# Designing an antibody Fv against a Methylocystaceae DNA-binding protein

Our target is a DNA-binding protein from Methylocystaceae bacterium.

Target sequence: MYESKNKYASQKEKLFTLSERLEHGMLKPQEVWSLAGKAKTTFYEDVKAGKVVLRKIGLRSSGVYGPDAKRYIESCLSFVGD

Starting Fv, with each chain numbered sequentially: VH: EVKLHQSGAELVNPGASVKISCKAPGYTFTKHAMEWVKQRPGHGLEWIGEIQPGDGVTNYNEKFKDKATFTADTSSNTAYMQLSSLTSDDSAVYYCAKDPQMYWGQGTTVTVSS VL: DIELTQSPSSMYASLGERVTITCKASQDIDDFLNWFQQKPGKSPKTLIYHADLLGDGVPSRFSGSGSGQDYSLIISSLEFEDMGIYYCLQSYSITTTFGGGTKLELK

A model of the two together, with the target as the first chain:
Amino acid sequence: MYESKNKYASQKEKLFTLSERLEHGMLKPQEVWSLAGKAKTTFYEDVKAGKVVLRKIGLRSSGVYGPDAKRYIESCLSFVGD
Amino acid sequence: EVKLHQSGAELVNPGASVKISCKAPGYTFTKHAMEWVKQRPGHGLEWIGEIQPGDGVTNYNEKFKDKATFTADTSSNTAYMQLSSLTSDDSAVYYCAKDPQMYWGQGTTVTVSS
Amino acid sequence: DIELTQSPSSMYASLGERVTITCKASQDIDDFLNWFQQKPGKSPKTLIYHADLLGDGVPSRFSGSGSGQDYSLIISSLEFEDMGIYYCLQSYSITTTFGGGTKLELK
């Protein structure tokens, strides 16, 4: 899990930072569930519920638009009682 | 349950166009891509492309780029595929399917008369 | 386009047998692989998505495994209702492609 995050960062280090991708780019599904602290199964249940949307814009495979990923990750890591 | 309902079978003349509908109740239509797939005996399954109904973005298989056109009507939760300039090679069963698990519609048979 | 090669192309198996069907991709597809079943005259039914996630309403005797280029569908104990054709598909590339299918028949 952590290895795949490092792999993606290494492959794109000269082009985009994670912060830049969260603002304007795309993240792969595994990056998103790892950053959100979610199991893969839970992430795909959230996709089915429409809480996060998969797209192919700007990627060879399905991914999550950066601003949507940021919103999802923040909602998953919040300790504010909601 | 997700339950995709496609329009009925079509018998059409060569050179005509046909528009297949896929009604998609039971989920948030704008939050999931709709896929279109062609099936012919002896030719397997071929992906035609997809539409994201929320923003209208489409991706077409290069083989079908001049054959198929996708639209979506968010007020009726219905996706459409128009096939143009029909030939006998277009005779097939066409499916819509909801991403990512790919819940499949019942299929629409198109027969292009010879 | 990414080619998917299924093996075997057809097979016979007995009730209660463990069945394994394989799908090999022409390149690494990062677990973007689905398995679906199609019975004659019926629409496809997805069994497994993203390599190992069980589809809604699919019996737990179905499972998926694999990574990279090599993926498997496993039926732990074959039932009569499992007869049909099994396909893999990949959604790693923008252009989705399908395997050629595996016909499963009762022995």
């Amino acid at each position: 899990m952590y290895e795949s995050k490092n792999k993606y960062a290494s492959q794109k280090e000269k082009l985009f930072t994670l912060s830049e991708r969260l603002e304007h780019g795309m993240l792969k599904p595994q990056e998103v569930w790892s950053l959100a602290g979610k199991a893969k199964t839970t992430f795909y249940e959230d996709v089915k519920a429409g809480k996060v949307v998969l797209r192919k814009i700007g990627l060879r495979s399905s991914g999550v638009y950066g601003p949507d990923a940021k919103r999802y990750i923040e909602s998953c890591l919040s300790f504010v009682g909601d | 349950e997700v339950k995709l309902h496609q329009s009925g079978a079509e018998l059409v003349n060569p050179g005509a166009s046909v528009k297949i509908s896929c009604k998609a109740p039971g989920y948030t239509f704008t939050k999931h891509a709709m896929e279109w797939v062609k099936q012919r005996p002896g030719h397997g399954l071929e992906w035609i492309g997809e539409i994201q109904p929320g923003d209208g973005v489409t991706n077409y298989n290069e083989k079908f780029k001049d054959k198929a056109t996708f639209t979506a009507d968010t007020s009726s939760n219905t996706a459409y595929m128009q096939l143009s300039s029909l030939t006998s090679d277009d005779s097939a069963v066409y499916y819509c399917a909801k991403d990512p698990q790919m819940y499949w519609g019942q299929g629409t048979t198109v027969t292009v008369s010879s | 386009d990414i080619e998917l090669t299924q093996s075997p192309s057809s097979m016979y198996a007995s009730l209660g047998e463990r069945v394994t069907i394989t799908c090999k991709a022409s390149q690494d597809i990062d677990d973007f692989l689905n398995w679906f079943q199609q019975k004659p005259g019926k629409s496809p039914k997805t069994l497994i998505y993203h390599a190992d996630l069980l589809g809604d309403g699919v019996p737990s005797r179905f499972s998926g495994s694999g990574s990279g280029q090599d993926y498997s569908l496993i039926i732990s104990s074959l039932e009569f209702e499992d007869m049909g054709i099994y396909y893999c598909l990949q959604s790693y590339s923008i252009t989705t492609t399908f395997g050629g299918g595996t016909k499963l028949e009762l022995k």

All the structures and binding outcomes here are computed, and none has been measured.

## The CDR3 loops and light CDR1

Round 1 combines heavy P100L + light D56E + light Y92S, and the predicted effect is unfavorable for binding. Heavy Pro100 rests against target Val47 and Leu54, while leucine reaches only Leu54. Light Ser92 gives up the tyrosine's packing against target Ser61, and its backbone hydrogen bond shifts to Ser62. Light Glu56 keeps the salt bridge to target Lys48, so lost packing is the likelier cost. The starting design remains the incumbent, our best so far.

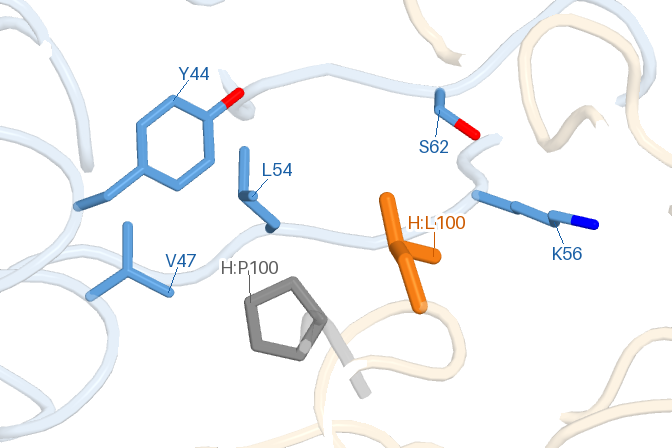
Heavy P100L near target Val47 and Leu54, with the old side chain gray, the new one orange and target residues blue. Throughout, dashed lines are the polar contacts of just the one model drawn; a bond that most other predictions lack is treated as absent in the text.

Round 2, light D30R + F32D + I94G, is predicted to be strongly affinity-lowering. In the incumbent, light Phe32 covers target Pro29, Ser61 and Ser62, and light Asp30 grazes target Lys28. The edits swap that ring for a small acid and put a positive charge near a lysine. Either could hurt, but the variant has no reliable pose to inspect.

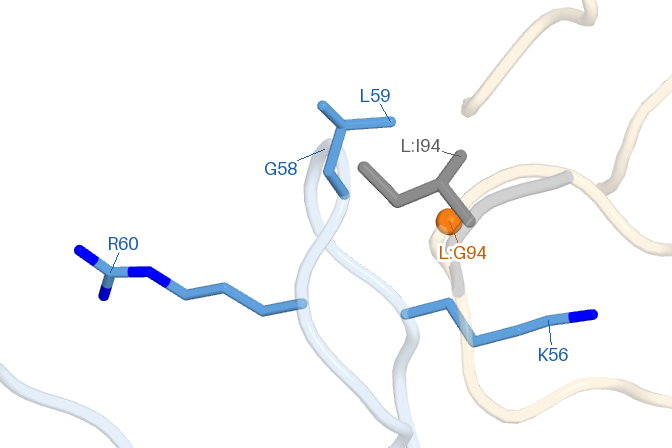
Light I94G beside target Lys56, Gly58, Leu59 and Arg60.

## The CDR2 loops and target Lys40 to Leu59

In round 3, heavy E50Q + heavy V57Y + light L53E faces the incumbent, and its computed binding is far worse. Heavy Glu50 loses the charge that pairs with target Lys56. Light Leu53, which lies against target Lys40, Thr41 and Tyr44, becomes an acid that may be costly to bury. Heavy Val57 has no lasting contact to lose. We can only infer causes, since the variant's placement is uncertain.

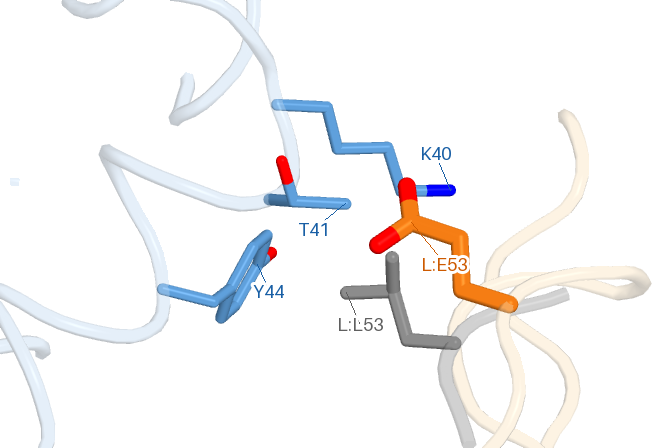
Light L53E laid onto the earlier design's pose, near target Lys40, Thr41 and Tyr44.

Round 4 brings heavy H32Y + light H50F + light D56H, expected to bind much less strongly than the incumbent. Light His50 hydrogen-bonds to target Lys40 and Tyr44 through its side chain, which phenylalanine cannot do. Two partners of target Lys48 also change: heavy His32, which bonds to its backbone, and light Asp56, which pairs with its charge. Again, no trustworthy pose emerges.

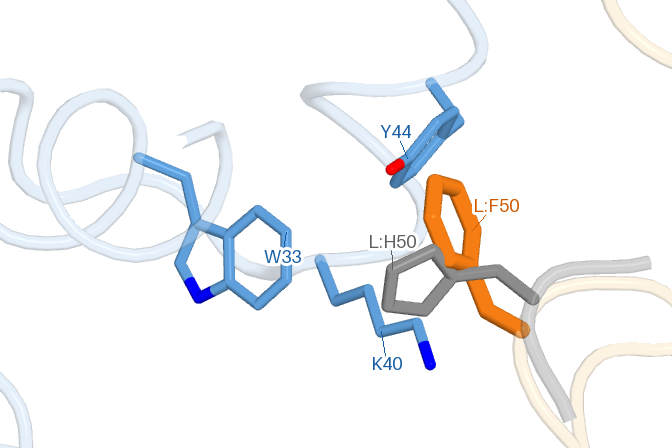
Light H50F laid onto the earlier design's pose, near target Trp33, Lys40 and Tyr44.

Round 5 is heavy Q52Y + light H50M + light I94G, and the predicted effect is favorable for binding. Heavy Tyr52 trades glutamine's bond to the backbone of target Leu54 for one to the backbone of Lys56, and leans on Arg55. Light Met50 gives up histidine's side-chain hydrogen bonds but still lies against target Tyr44.

Light Gly94 adds a backbone hydrogen bond with target Leu59. Heavy Trp47 and Asn59 now touch that leucine too, and Asn59 bonds to the backbone of target Gly58. Removing a branched side chain plausibly lets this loop approach, though no edit is isolated. All three edits carry forward in the new incumbent.

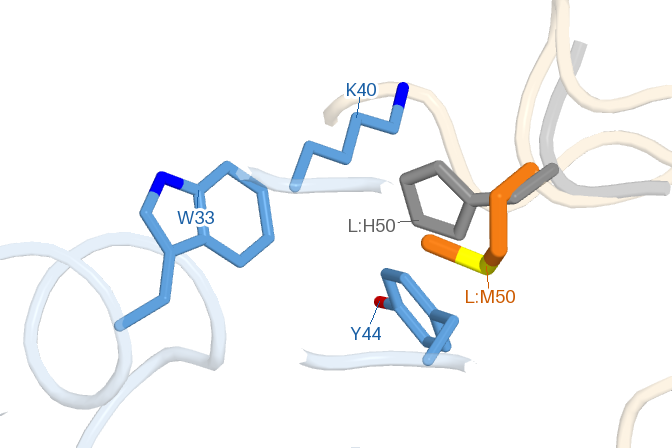
Light H50M beside target Trp33, Lys40 and Tyr44.

Round 6, heavy D99E + light M50H + light S93G, is modelled as affinity-lowering. Light His50 recovers its hydrogen bonds, and light Gly93 exchanges contact with target Ser61 for a backbone bond to Lys56. However, heavy Glu99 finds no steady partner, and heavy Trp47 and Asn59 let go of the target's Gly58–Leu59 stretch. The added bonds apparently do not make up for that.

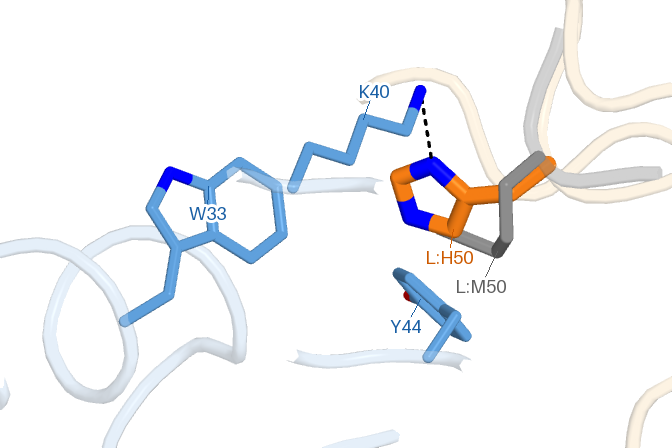
Light M50H beside target Trp33, Lys40 and Tyr44.

## Light Phe32 and target Pro29

In round 7, we compare heavy E50D + light F32L + light M50L with the incumbent, and predicted binding is far worse. Heavy Asp50 gains a salt bridge to target Lys56, and light Leu50 keeps methionine's contacts. But light Leu32 only skims target Pro29 and Ser62, and heavy Tyr52 and Asn59 lose contacts with target Lys56 and Leu59. Flat aromatic rings stack well against proline, so losing this one may be part of the cost.

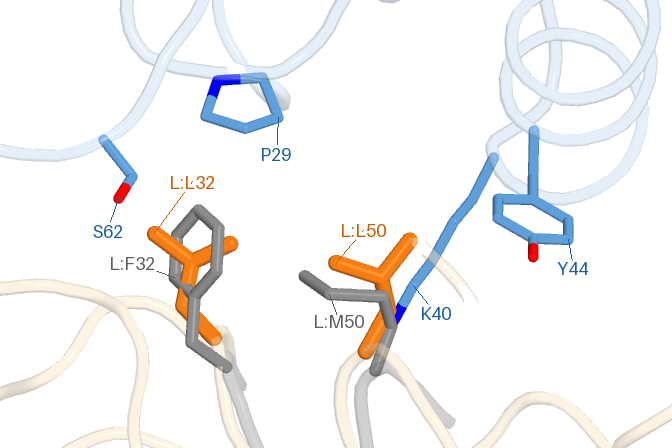
Light F32L + M50L with target Pro29, Lys40, Tyr44 and Ser62.

Round 8, light F32E + D52Y + D56A, is expected to bind far less strongly than the incumbent. The ring over target Pro29 goes, along with the acids that pair with target Lys40 and Lys48. Lost packing and lost charge pairing may both matter, though the new complex cannot be modelled with confidence.

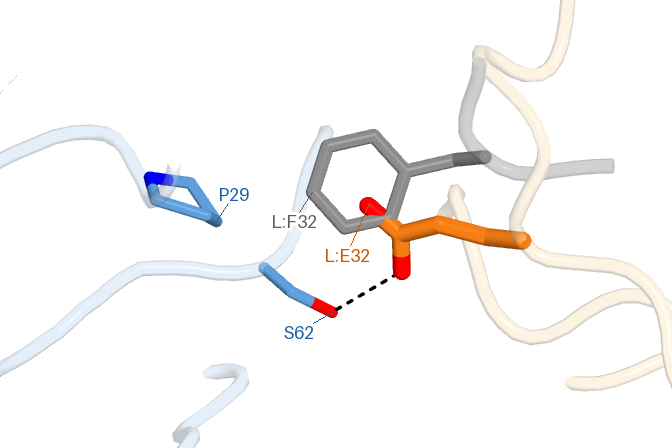
Light F32E beside target Pro29 and Ser62.

Round 9 tries light F32Y + D52E + G94I, and the computed effect is strongly unfavorable for binding. Light Tyr32 keeps its packing and adds a bond to the backbone of target Ser62, while light Glu52 still pairs with target Lys40. With light Ile94 back, though, the backbone bond to target Leu59 disappears, as do the heavy-chain contacts with Gly58 and Leu59. That fits the idea that this loop needs room.

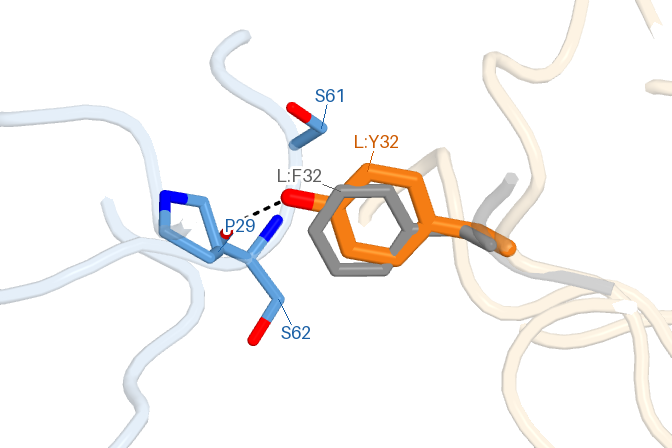
Light F32Y beside target Pro29, Ser61 and Ser62.

## The heavy loops and target Lys48 to Lys56

Round 10, heavy H32F + Y52R + D55S, is predicted to be sharply affinity-lowering. Heavy Phe32 still touches target Lys48 but cannot hydrogen-bond to its backbone as histidine does. Target Arg55 loses both the tyrosine ring and its salt bridge, while heavy Arg52 merely brushes target Leu54. A positive side chain probably makes a poor neighbor for the target's arginine.

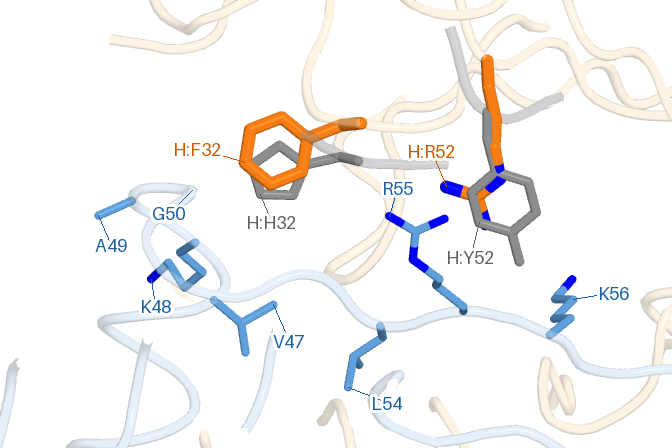
Heavy H32F + Y52R with target Lys48, Gly50, Leu54 and Arg55.

In round 11, heavy D99K + heavy M102I + light S93G faces the incumbent, and its computed binding is better. Heavy Ile102 settles against target Lys48, where methionine has no lasting contact. Light Gly93 bonds through its backbone to target Lys56, and heavy Trp47 shifts from target Leu59 onto that lysine. Heavy Tyr52 picks up target Val53 and moves its hydrogen bond to Leu54.

Notice that heavy Lys99 sits close to target Lys56, a like-charge pairing that the contacts give no reason to favor. And since light S93G also appears in round 6, it does not guarantee a gain. The credit belongs to the combination, and all three edits join the incumbent.

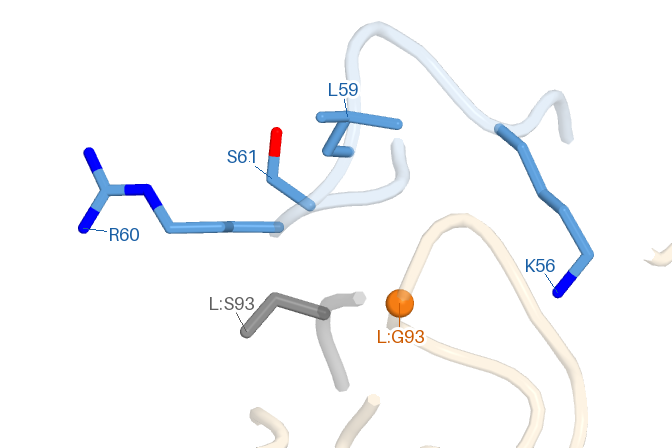
Light S93G beside target Lys56, Leu59, Arg60 and Ser61.

## Light CDR3 and target Lys56 to Ser62

Round 12 brings light L53F + Y92G + G93S, expected to bind much less strongly than the incumbent. Light Tyr92 lies along target Arg60, Ser61 and Ser62, a surface glycine cannot cover. Light Phe53 may crowd target Thr41 and Tyr44, and light Ser93 may disturb the backbone bond to target Lys56. Without a dependable pose, these remain guesses.

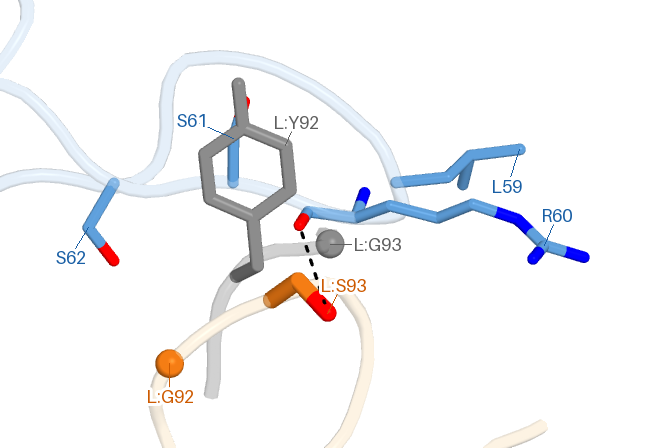
Light Y92G + G93S with target Leu59, Arg60, Ser61 and Ser62.

Round 13 is heavy Y52R + light L53I + light S91Q, with a predicted effect that is strongly unfavorable for binding. Arginine again replaces the ring beside target Arg55. Light Ile53 changes the branching next to target Tyr44, and the longer light Gln91 might displace a backbone that bonds to target Lys56 and Ser62. The variant's position is too uncertain to check.

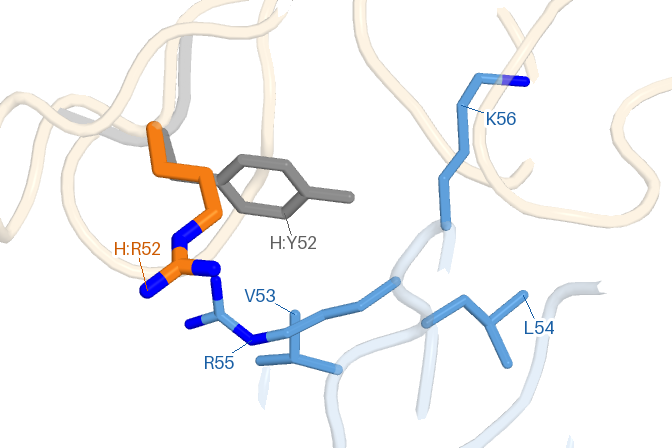
Heavy Y52R laid onto the earlier design's pose, near target Val53, Leu54, Arg55 and Lys56.

Round 14, heavy K31T + heavy V57Q + light G93E, is modelled as greatly affinity-lowering. In the incumbent, heavy Lys31 rests on target Gly50, and heavy Val57 just reaches target Arg55. You might expect light Glu93 to suit target Lys56, but the existing bond comes from the binder's backbone, and a long side chain may get in the way. No convincing pose is available to settle it.

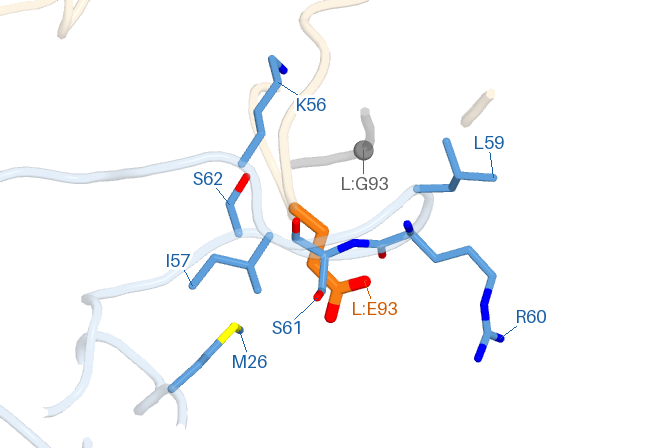
Light G93E laid onto the earlier design's pose, near target Lys56, Leu59 and Ser61.

In round 15, we compare heavy E50Q + light D52Q + light T96Y with the incumbent, and predicted binding is far worse. Two acids become neutral: heavy Glu50 beside target Lys56, and light Asp52, which pairs with target Lys40. Light Thr96, which hydrogen-bonds to target Lys56, becomes a bulky ring. Both lysines probably lose suitable partners, although the variant cannot be placed reliably.

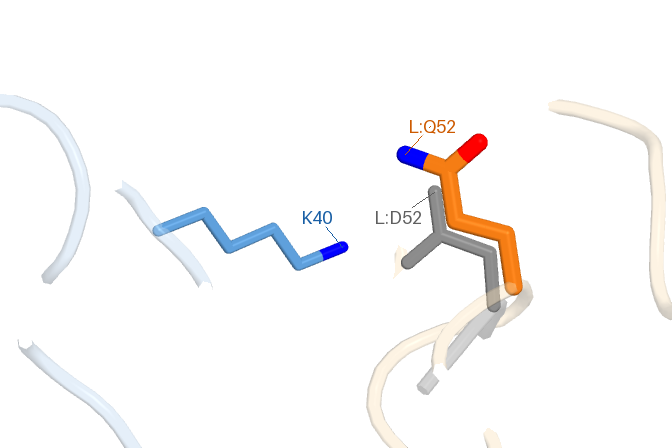
Light D52Q laid onto the earlier design's pose, beside target Lys40.

## The whole interface

The best design is the incumbent from round 11, carrying heavy Q52Y + D99K + M102I and light H50M + S93G + I94G. Its predicted binding is far better than the start's, and its interface is modelled with moderate confidence.

Final Fv: VH: EVKLHQSGAELVNPGASVKISCKAPGYTFTKHAMEWVKQRPGHGLEWIGEIYPGDGVTNYNEKFKDKATFTADTSSNTAYMQLSSLTSDDSAVYYCAKKPQIYWGQGTTVTVSS VL: DIELTQSPSSMYASLGERVTITCKASQDIDDFLNWFQQKPGKSPKTLIYMADLLGDGVPSRFSGSGSGQDYSLIISSLEFEDMGIYYCLQSYGGTTTFGGGTKLELK

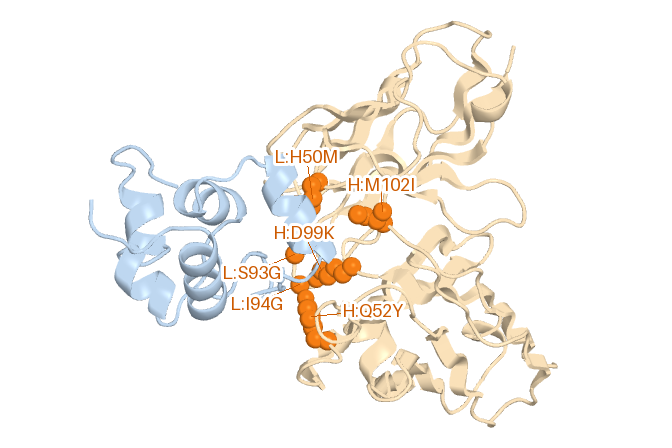
The final complex, with the target pale blue, the binder pale orange and side chains that differ from the start as orange spheres.

So what does this target want? Every round changes several residues, so the preferences at single positions are inferences. The predictions favor acids facing the target's basic residues: light Asp31 and Asp52 at Lys40, light Asp56 at Lys48, and heavy Asp55 at Arg55. Around target Lys56, they favor keeping heavy Glu50 and the small, polar light Thr96.

They favor aromatic rings in three places: light Phe32 over target Pro29, light Tyr92 along target Arg60 to Ser62, and heavy Tyr52 against target Val53 and Arg55. Nonpolar side chains complete the packing, with light Met50 and Leu53 at target Tyr44 and heavy Ile102 at target Lys48. Glycines at light 93 and 94 offer their backbones to target Lys56 and Leu59.

The predictions disfavor combinations that remove those rings, neutralize the paired acids, put arginine at heavy 52, or add bulk where light CDR3 meets the target through its backbone.